The target was an N6-adenine methyltransferase from the Cyanobacteriota/Melainabacteria group.

Target sequence: MQELHENEQYFFSEHTLKQFFELLEPFLNPCILCAPTLAQTLQRSAGSQRAIRALDIDTRFEHSLPGFRLWNLYKPTRIDEQFDVIFCDPPFFNCSLSQLFSAIRLLSNFDYAQPIMICYLRRREQALLGTFAKFHLQPTGIFASYKTVQNSERNEIQLYSNLNSKQADSNNC

Starting minibinder: SRAEIIRILQARVSRRLAFLDAQIERLEERIRNGEDSGGEGFAGFSDAELFRFAISQRHIFLDIEEELYRLAQ

Here is the predicted structure of the unmutated complex.
Amino acid sequence: MQELHENEQYFFSEHTLKQFFELLEPFLNPCILCAPTLAQTLQRSAGSQRAIRALDIDTRFEHSLPGFRLWNLYKPTRIDEQFDVIFCDPPFFNCSLSQLFSAIRLLSNFDYAQPIMICYLRRREQALLGTFAKFHLQPTGIFASYKTVQNSERNEIQLYSNLNSKQADSNNC
Amino acid sequence: SRAEIIRILQARVSRRLAFLDAQIERLEERIRNGEDSGGEGFAGFSDAELFRFAISQRHIFLDIEEELYRLAQ
Repeated sequence: MQELHENEQYFFSEHTLKQFFELLEPFLNPCILCAPTLAQTLQRSAGSQRAIRALDIDTRFEHSLPGFRLWNLYKPTRIDEQFDVIFCDPPFFNCSLSQLFSAIRLLSNFDYAQPIMICYLRRREQALLGTFAKFHLQPTGIFASYKTVQNSERNEIQLYSNLNSKQADSNNC
Repeated sequence: SRAEIIRILQARVSRRLAFLDAQIERLEERIRNGEDSGGEGFAGFSDAELFRFAISQRHIFLDIEEELYRLAQ
């Protein structure tokens, strides 16, 4: 599957996919936002037992994901479901932090205790934590790598969560 | 109409949020580049203080956005 870089779509490396799969596998009803290859990985493990909720604008993934829903981060709509966790790998440059917060807030049904996990630029950490203060996000110390993006200190992508980072790592590793 | 007024307010809030998002990004860049005024900037506030103020102000508009969504139901 080709990456659509005009949409800021970059696929996780195999190492990152395995790491995030292990973090998310214990959740029965995760919502996977803007990370369709991770949703595919979870769906393969779930088989026919349940449909993994995957939210994306890239409809090329619809045929492989029974729980796929065409969903626009810039014009978010309410989903009448409860999720055990919302995982998001958003576009960083075309999507503002206000737009991201509004989208996640709506998916959580305005419940700021909703467990969430967000990949984001480490160099913007203070802005992210300030924006998501109501969710009580913290850095996890887990870093994402992507198939076609060179690792650099300036472009480090960290996972942030309101789940205890030590507890999340311990339970899933 | 009520619906029309809510839409007008939503558009104004969205515009204000976009302005504050851009302001936060500019302040982040200035702080990252070591251009902090050290209290010599606007009204005597440092860039770090202005950054925190912009974050707090944006939360007010994000709260208003939430209320407008509820009113539109």

All the structures and binding outcomes here were predicted by computer, not measured.

## Variant 1: I55L/E65K

Let's begin on the binder's second helix, with I55L/E65K. I55 rested against the target's G130, while E65 formed a hydrogen bond to the target's S102 and a salt bridge with its R105.

Predicted binding was far weaker, so the starting design remained the parent sequence. The variant could not be placed reliably on the target, which left no new contacts to examine. A likely culprit was the positive lysine put where a glutamate had paired with an arginine, although I55L may have shared the blame.

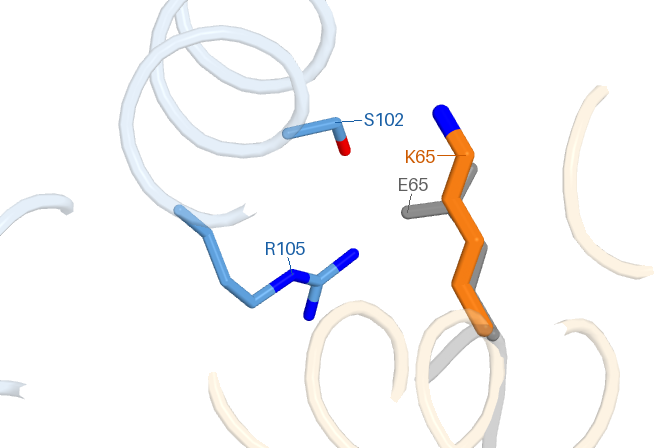
E65K, with the variant overlaid on the earlier design's pose, showing the old side chain in gray, the new one in orange and target residues S102 and R105 in blue. In every panel, a dashed line is a polar contact in that particular model; the text follows the consensus of the predictions, so the two can differ.

## Variant 2: S14A/R52A

S14A/R52A put an alanine in each of the binder's helices, replacing a serine in the first and an arginine in the second. Neither had a lasting contact with the target.

This variant was predicted to bind more tightly, and it became the parent sequence. The alanines did not engage the target either, though the binder's R32 no longer sat near the like-charged target residue R154. Alanine favors helices, and removing an arginine may have suited a site rich in positive charge, but direct contacts did not explain the gain.

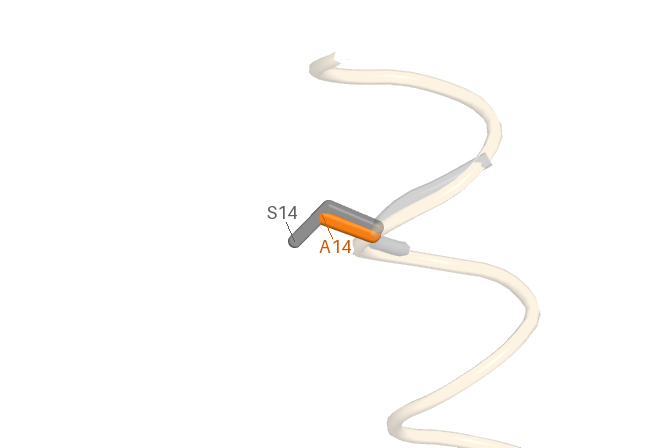
S14A, with no target residue near enough to be drawn.

## Variant 3: H59N

Next came a single mutation in the second helix, H59N. The histidine made a hydrogen bond to the backbone of the target's G130 and leaned on the neighboring T131.

The mutation was expected to help, and it was carried forward. Asparagine kept the backbone hydrogen bond and gave up the contact with T131, while the binder's I55 gained one with the target's A127. Perhaps the smaller polar side chain let this stretch of helix settle more comfortably while still supplying the bond.

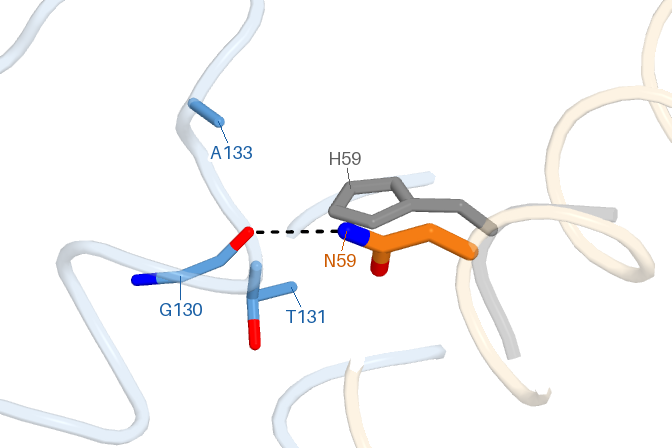
H59N beside target residues G130, T131 and A133.

## Variant 4: I55W

One turn back along that helix, I55W exchanged isoleucine for tryptophan. In the parent sequence, I55 lay against the target's A127 and G130, both small residues.

The variant was predicted to bind far more weakly and was set aside. Tryptophan touched those same residues and the target's T131 too. Elsewhere, binder D21 gained a hydrogen bond to the backbone of target S98, and binder E29 a salt bridge with target R154. But look at the cost: the binder's F51 came away from the target's Q126 and A127, and its N59 lost the bond to target G130. The bulky ring probably pushed its neighbors out of a close fit.

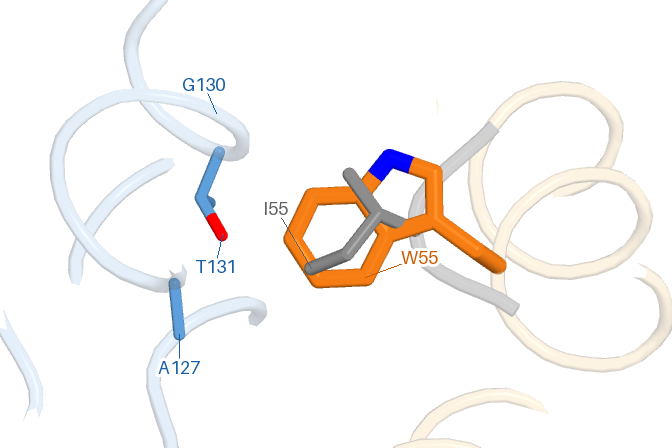
I55W with target residues A127, G130 and T131.

## Variant 5: E65Q

E65Q removed a charge from the second helix while preserving the side chain's shape. Recall that this glutamate bonded to the target's S102 and formed a salt bridge with its R105.

Predicted binding was essentially unchanged, and the parent sequence kept E65. Glutamine made hydrogen bonds to both partners, and the binder's E66 picked up packing against the target's Y112. So a negative charge seemed dispensable here, provided a polar side chain could reach the same residues.

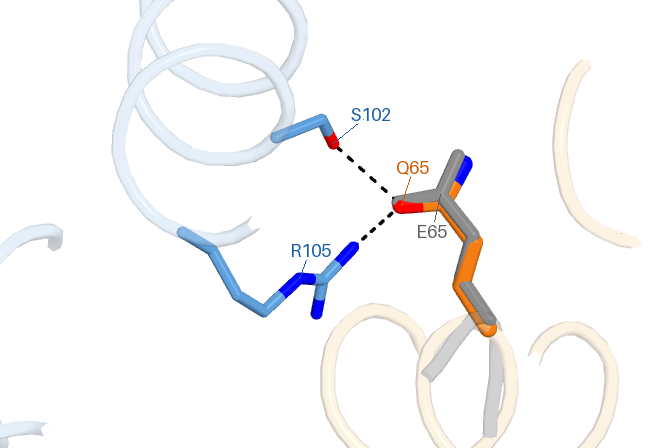
E65Q with target residues S102 and R105.

## Variant 6: A43G/N59H

A43G/N59H combined a mutation in the binder's loop with a return to histidine at position 59. A43 had no persistent target contact, whereas N59 was hydrogen bonded to the backbone of the target's G130.

Together they were expected to hurt, and neither was kept. Histidine held the backbone bond and again touched target T131, but binder I55 lost target A127, and binder R70 lost target F110. This largely mirrored variant 3, suggesting that asparagine suited this background better, though a more flexible loop could also have contributed.

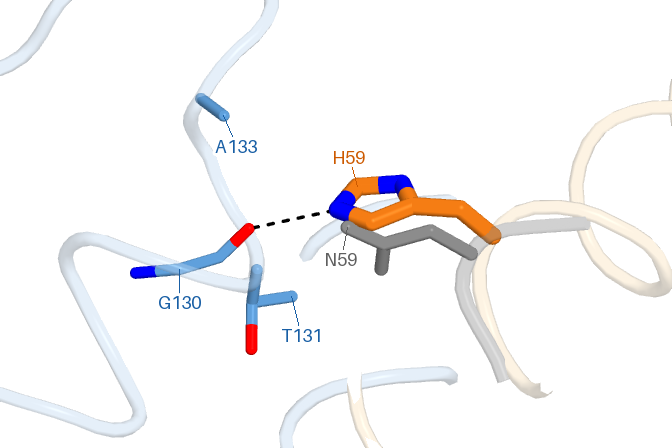
N59H near target residues G130, T131 and A133.

## Variant 7: E65D/E66S

E65D/E66S shortened adjacent side chains in the second helix. E65 engaged the target's S102 and R105, while E66 lay along the target's R105 and F110 and made a hydrogen bond to its Y112.

Predicted binding was weaker, so the parent sequence stood. D65 retained the salt bridge with R105 but lost S102, and S66 still touched R105 and F110 but lost Y112. The binder's R70 also parted from F110. Given that glutamine had been tolerated at 65, insufficient reach was a plausible explanation, although the effects of the two mutations could not be separated.

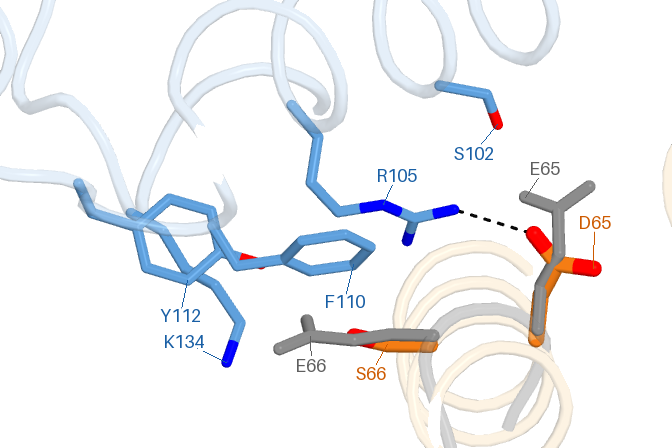
E65D/E66S with target residues S102, R105, F110, Y112 and K134.

## Variant 8: R32N/R58Q/N59H

R32N/R58Q/N59H involved both helices. In the first, R32 sat close to another positive residue, the target's R123. In the second, R58 made hydrogen bonds to the target's S98 and T131 and packed against the latter, and N59 bonded to the backbone of target G130.

The combination was predicted to bind more tightly, and all three mutations entered the parent sequence. N32 formed a hydrogen bond to the backbone of R123, Q58 kept its hold on T131 while releasing S98, and H59 maintained the bond to G130. The binder also gained hydrogen bonds to the target's backbone, from D21 to S98 and from E28 to Q126 and A127, although its I55 lost target A127 and its R70 lost target F110.

Trading arginines for neutral amides may have eased repulsion and let the first helix sit better. No one mutation can take the credit, and after variants 3 and 6, you might suspect that the histidine simply came along for the ride.

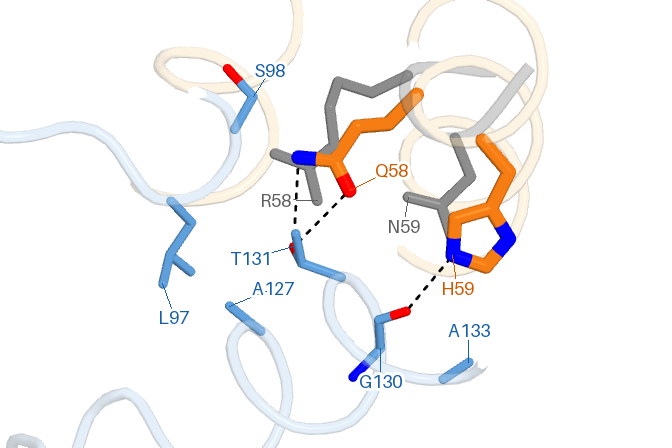
R58Q/N59H among target residues L97, S98, A127, G130, T131 and A133.

## Variant 9: R15E/F45Y

R15E/F45Y reversed a charge in the first helix and added a hydroxyl to an aromatic ring in the loop. Neither original residue consistently touched the target.

The pair was expected to make little difference and was not adopted. The new side chains also stayed clear of the interface, which suggested that making the binder more negative was not enough in itself.

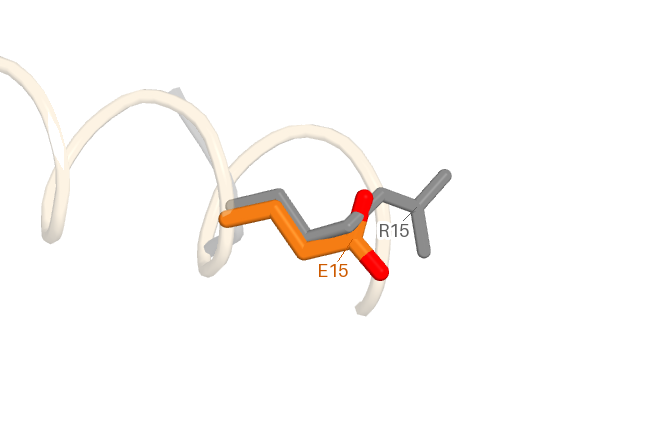
R15E, with no target residue close enough to show.

## Variant 10: R12Q/E29D/S37P

R12Q/E29D/S37P altered two positions in the first helix and placed a proline in the loop. None of the three had a regular partner on the target.

Predicted binding stayed about level, leaving the parent sequence as it was. The replacements found no partners either. Proline restricts the backbone, but the loop apparently accommodated it.

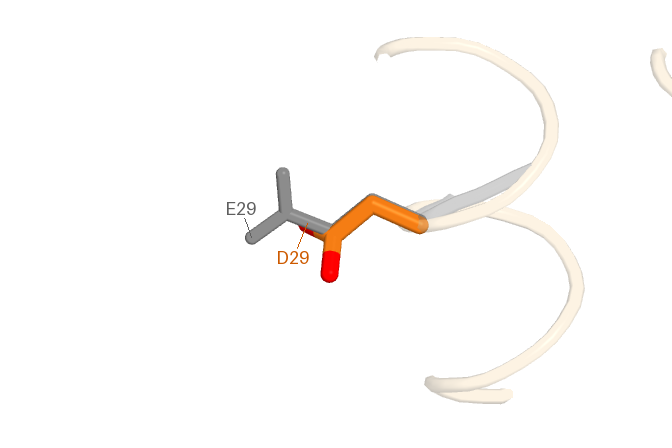
E29D, with no target residue within drawing range.

## Variant 11: Q57E

Q57E introduced a negative charge in the second helix, right beside the binder's Q58. Q57 itself made no sustained contact with the target.

This variant was predicted to bind about as well as the parent sequence, which was retained. The glutamate made no lasting contact either. Successive residues in a helix point in quite different directions, so a neighbor of an interface residue need not take part.

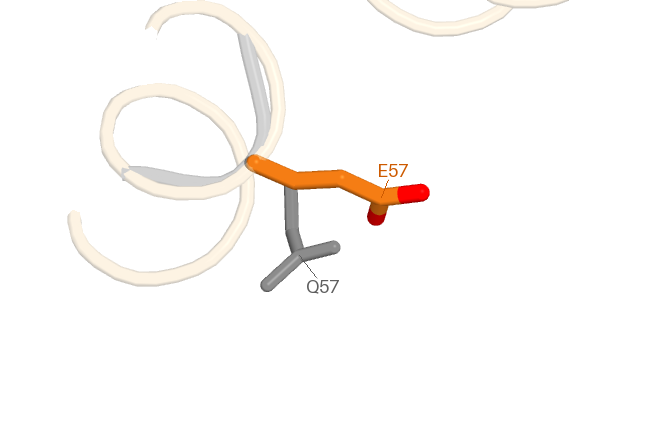
Q57E, without any target residue near enough to appear.

## Variant 12: R7E/Q23L/R26Y

With R7E/Q23L/R26Y, the first helix traded two arginines and a glutamine for an acidic, an aliphatic and an aromatic side chain. The originals had no stable hold on the target.

There was no appreciable shift in predicted binding, and the mutations were dropped. None of the new residues joined the interface, so the added hydrophobic surface presumably had nothing on the target to cover.

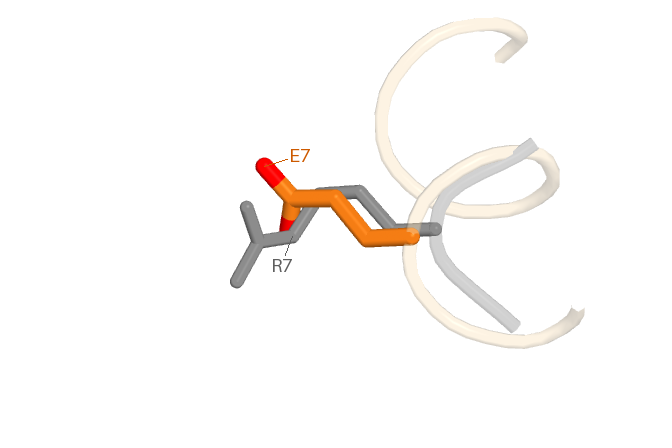
R7E, too far from the target for any of its residues to be drawn.

## Variant 13: A48K/L71A

A48K/L71A changed opposite ends of the second helix, enlarging one side chain and trimming the other. Neither A48 nor L71 reliably met the target.

The mutations were expected neither to help nor to hurt, and the parent sequence stayed in place. K48 and A71 were likewise unengaged, which probably explained why such different chemistry was tolerated.

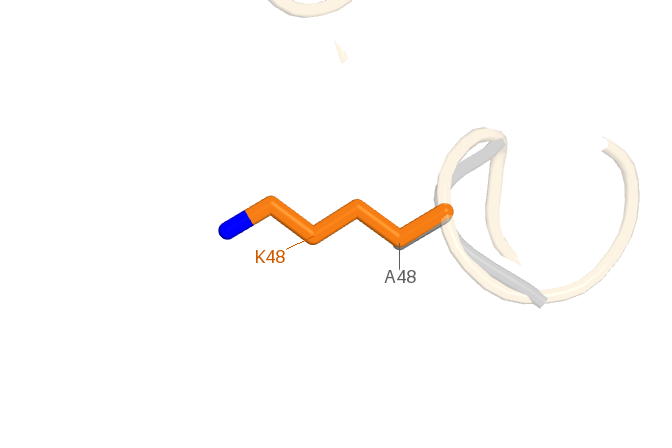
A48K, with no target residue close enough to include.

## Variant 14: E28S

Now consider E28S, in the first helix. This glutamate formed a salt bridge with the target's R124, packed against R124 and A127, and made hydrogen bonds to the target's backbone at Q126 and A127.

The serine variant was predicted to bind more weakly, so E28 stayed. S28 kept only the packing against A127. The binder's E29 formed new salt bridges with target R123 and R124, while its N32 went from bonding with the backbone of R123 to simply resting against that residue. Serine was probably too short to do the glutamate's job, and the new charge pairs nearby did not appear to make up for it.

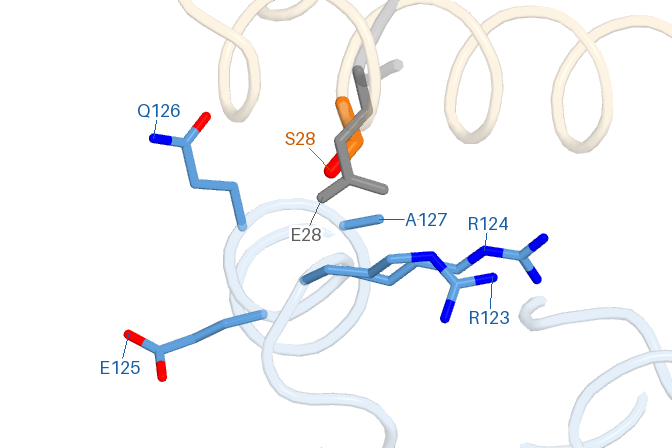
E28S with target residues R123, R124, E125, Q126 and A127.

## Variant 15: E28Q/N32D/S56A

E28Q/N32D/S56A moved a negative charge one turn along the first helix and added an alanine to the second. E28 held the target's R124, Q126 and A127 as we just saw, N32 bonded to the backbone of target R123, and S56 had no consistent contact.

Predicted binding came out weaker, and the variant was not kept. Q28 preserved the backbone hydrogen bonds but lost the salt bridge and the packing. D32 only grazed R123, and A56 remained uninvolved. Position 28 may have needed its charge as well as its length, and aspartate, unlike asparagine, normally cannot donate a side-chain hydrogen bond. Either loss could have mattered.

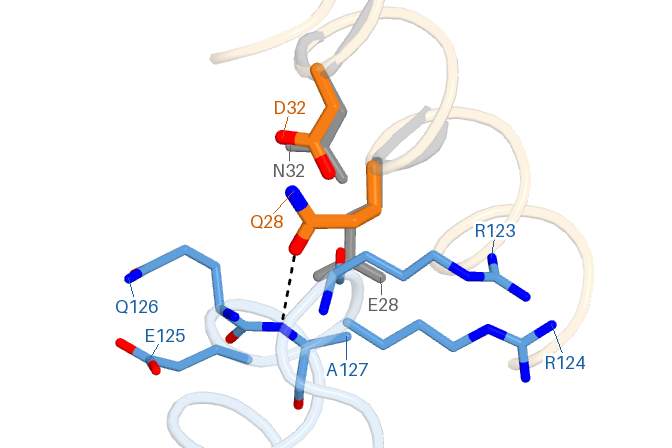
E28Q/N32D with target residues R123, R124, E125, Q126 and A127.

## The best design and its lessons

The best design was variant 8, which differed from the start by S14A/R32N/R52A/R58Q, position 59 having returned to histidine. Its predicted binding was far stronger than that of the starting design, and its interface was modelled with confidence.

Final sequence: SRAEIIRILQARVARRLAFLDAQIERLEERINNGEDSGGEGFAGFSDAELFAFAISQQHIFLDIEEELYRLAQ

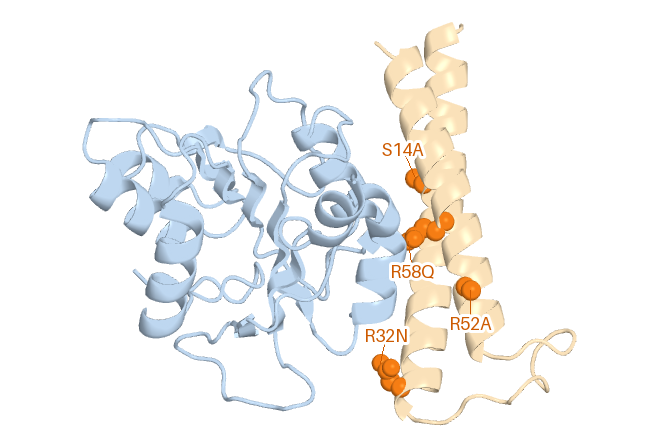
The whole final complex, with the target in pale blue, the binder in pale orange and the side chains that differ from the start as orange spheres.

So what did this target want? On the binder's first helix, the predictions favored glutamate at 28, which could both pair with target R124 and reach the backbone of Q126 and A127. They also favored neutral amides over arginines at binder positions 32 and 58, facing target R123 and T131, though those mutations were only tested together.

On the second helix, they favored a moderately sized hydrophobic residue, isoleucine, at 55, and a hydrogen bond donor at 59 for the backbone of target G130. Asparagine did better there than histidine in the only isolated comparison. Long polar side chains were preferred at 65 and 66: glutamate or glutamine at 65 for target S102 and R105, and glutamate at 66 for target R105, F110 and Y112.

The rest of the modelled interface was never mutated, so its preferences remained untested. Among the binder's acidic residues, D21 met target S96 and S98, E25 met R124, and D63 met K134. The binder's L17, I24, F51, L62 and Y69 supplied packing.

Mutations away from the interface mostly left predicted binding unchanged, with S14A/R52A the clear exception. At the interface, the predictions argued against a bulky ring at 55, against shortening the side chains at 28 or at 65 and 66 together, and, more tentatively, against placing positive charge opposite the target's arginines.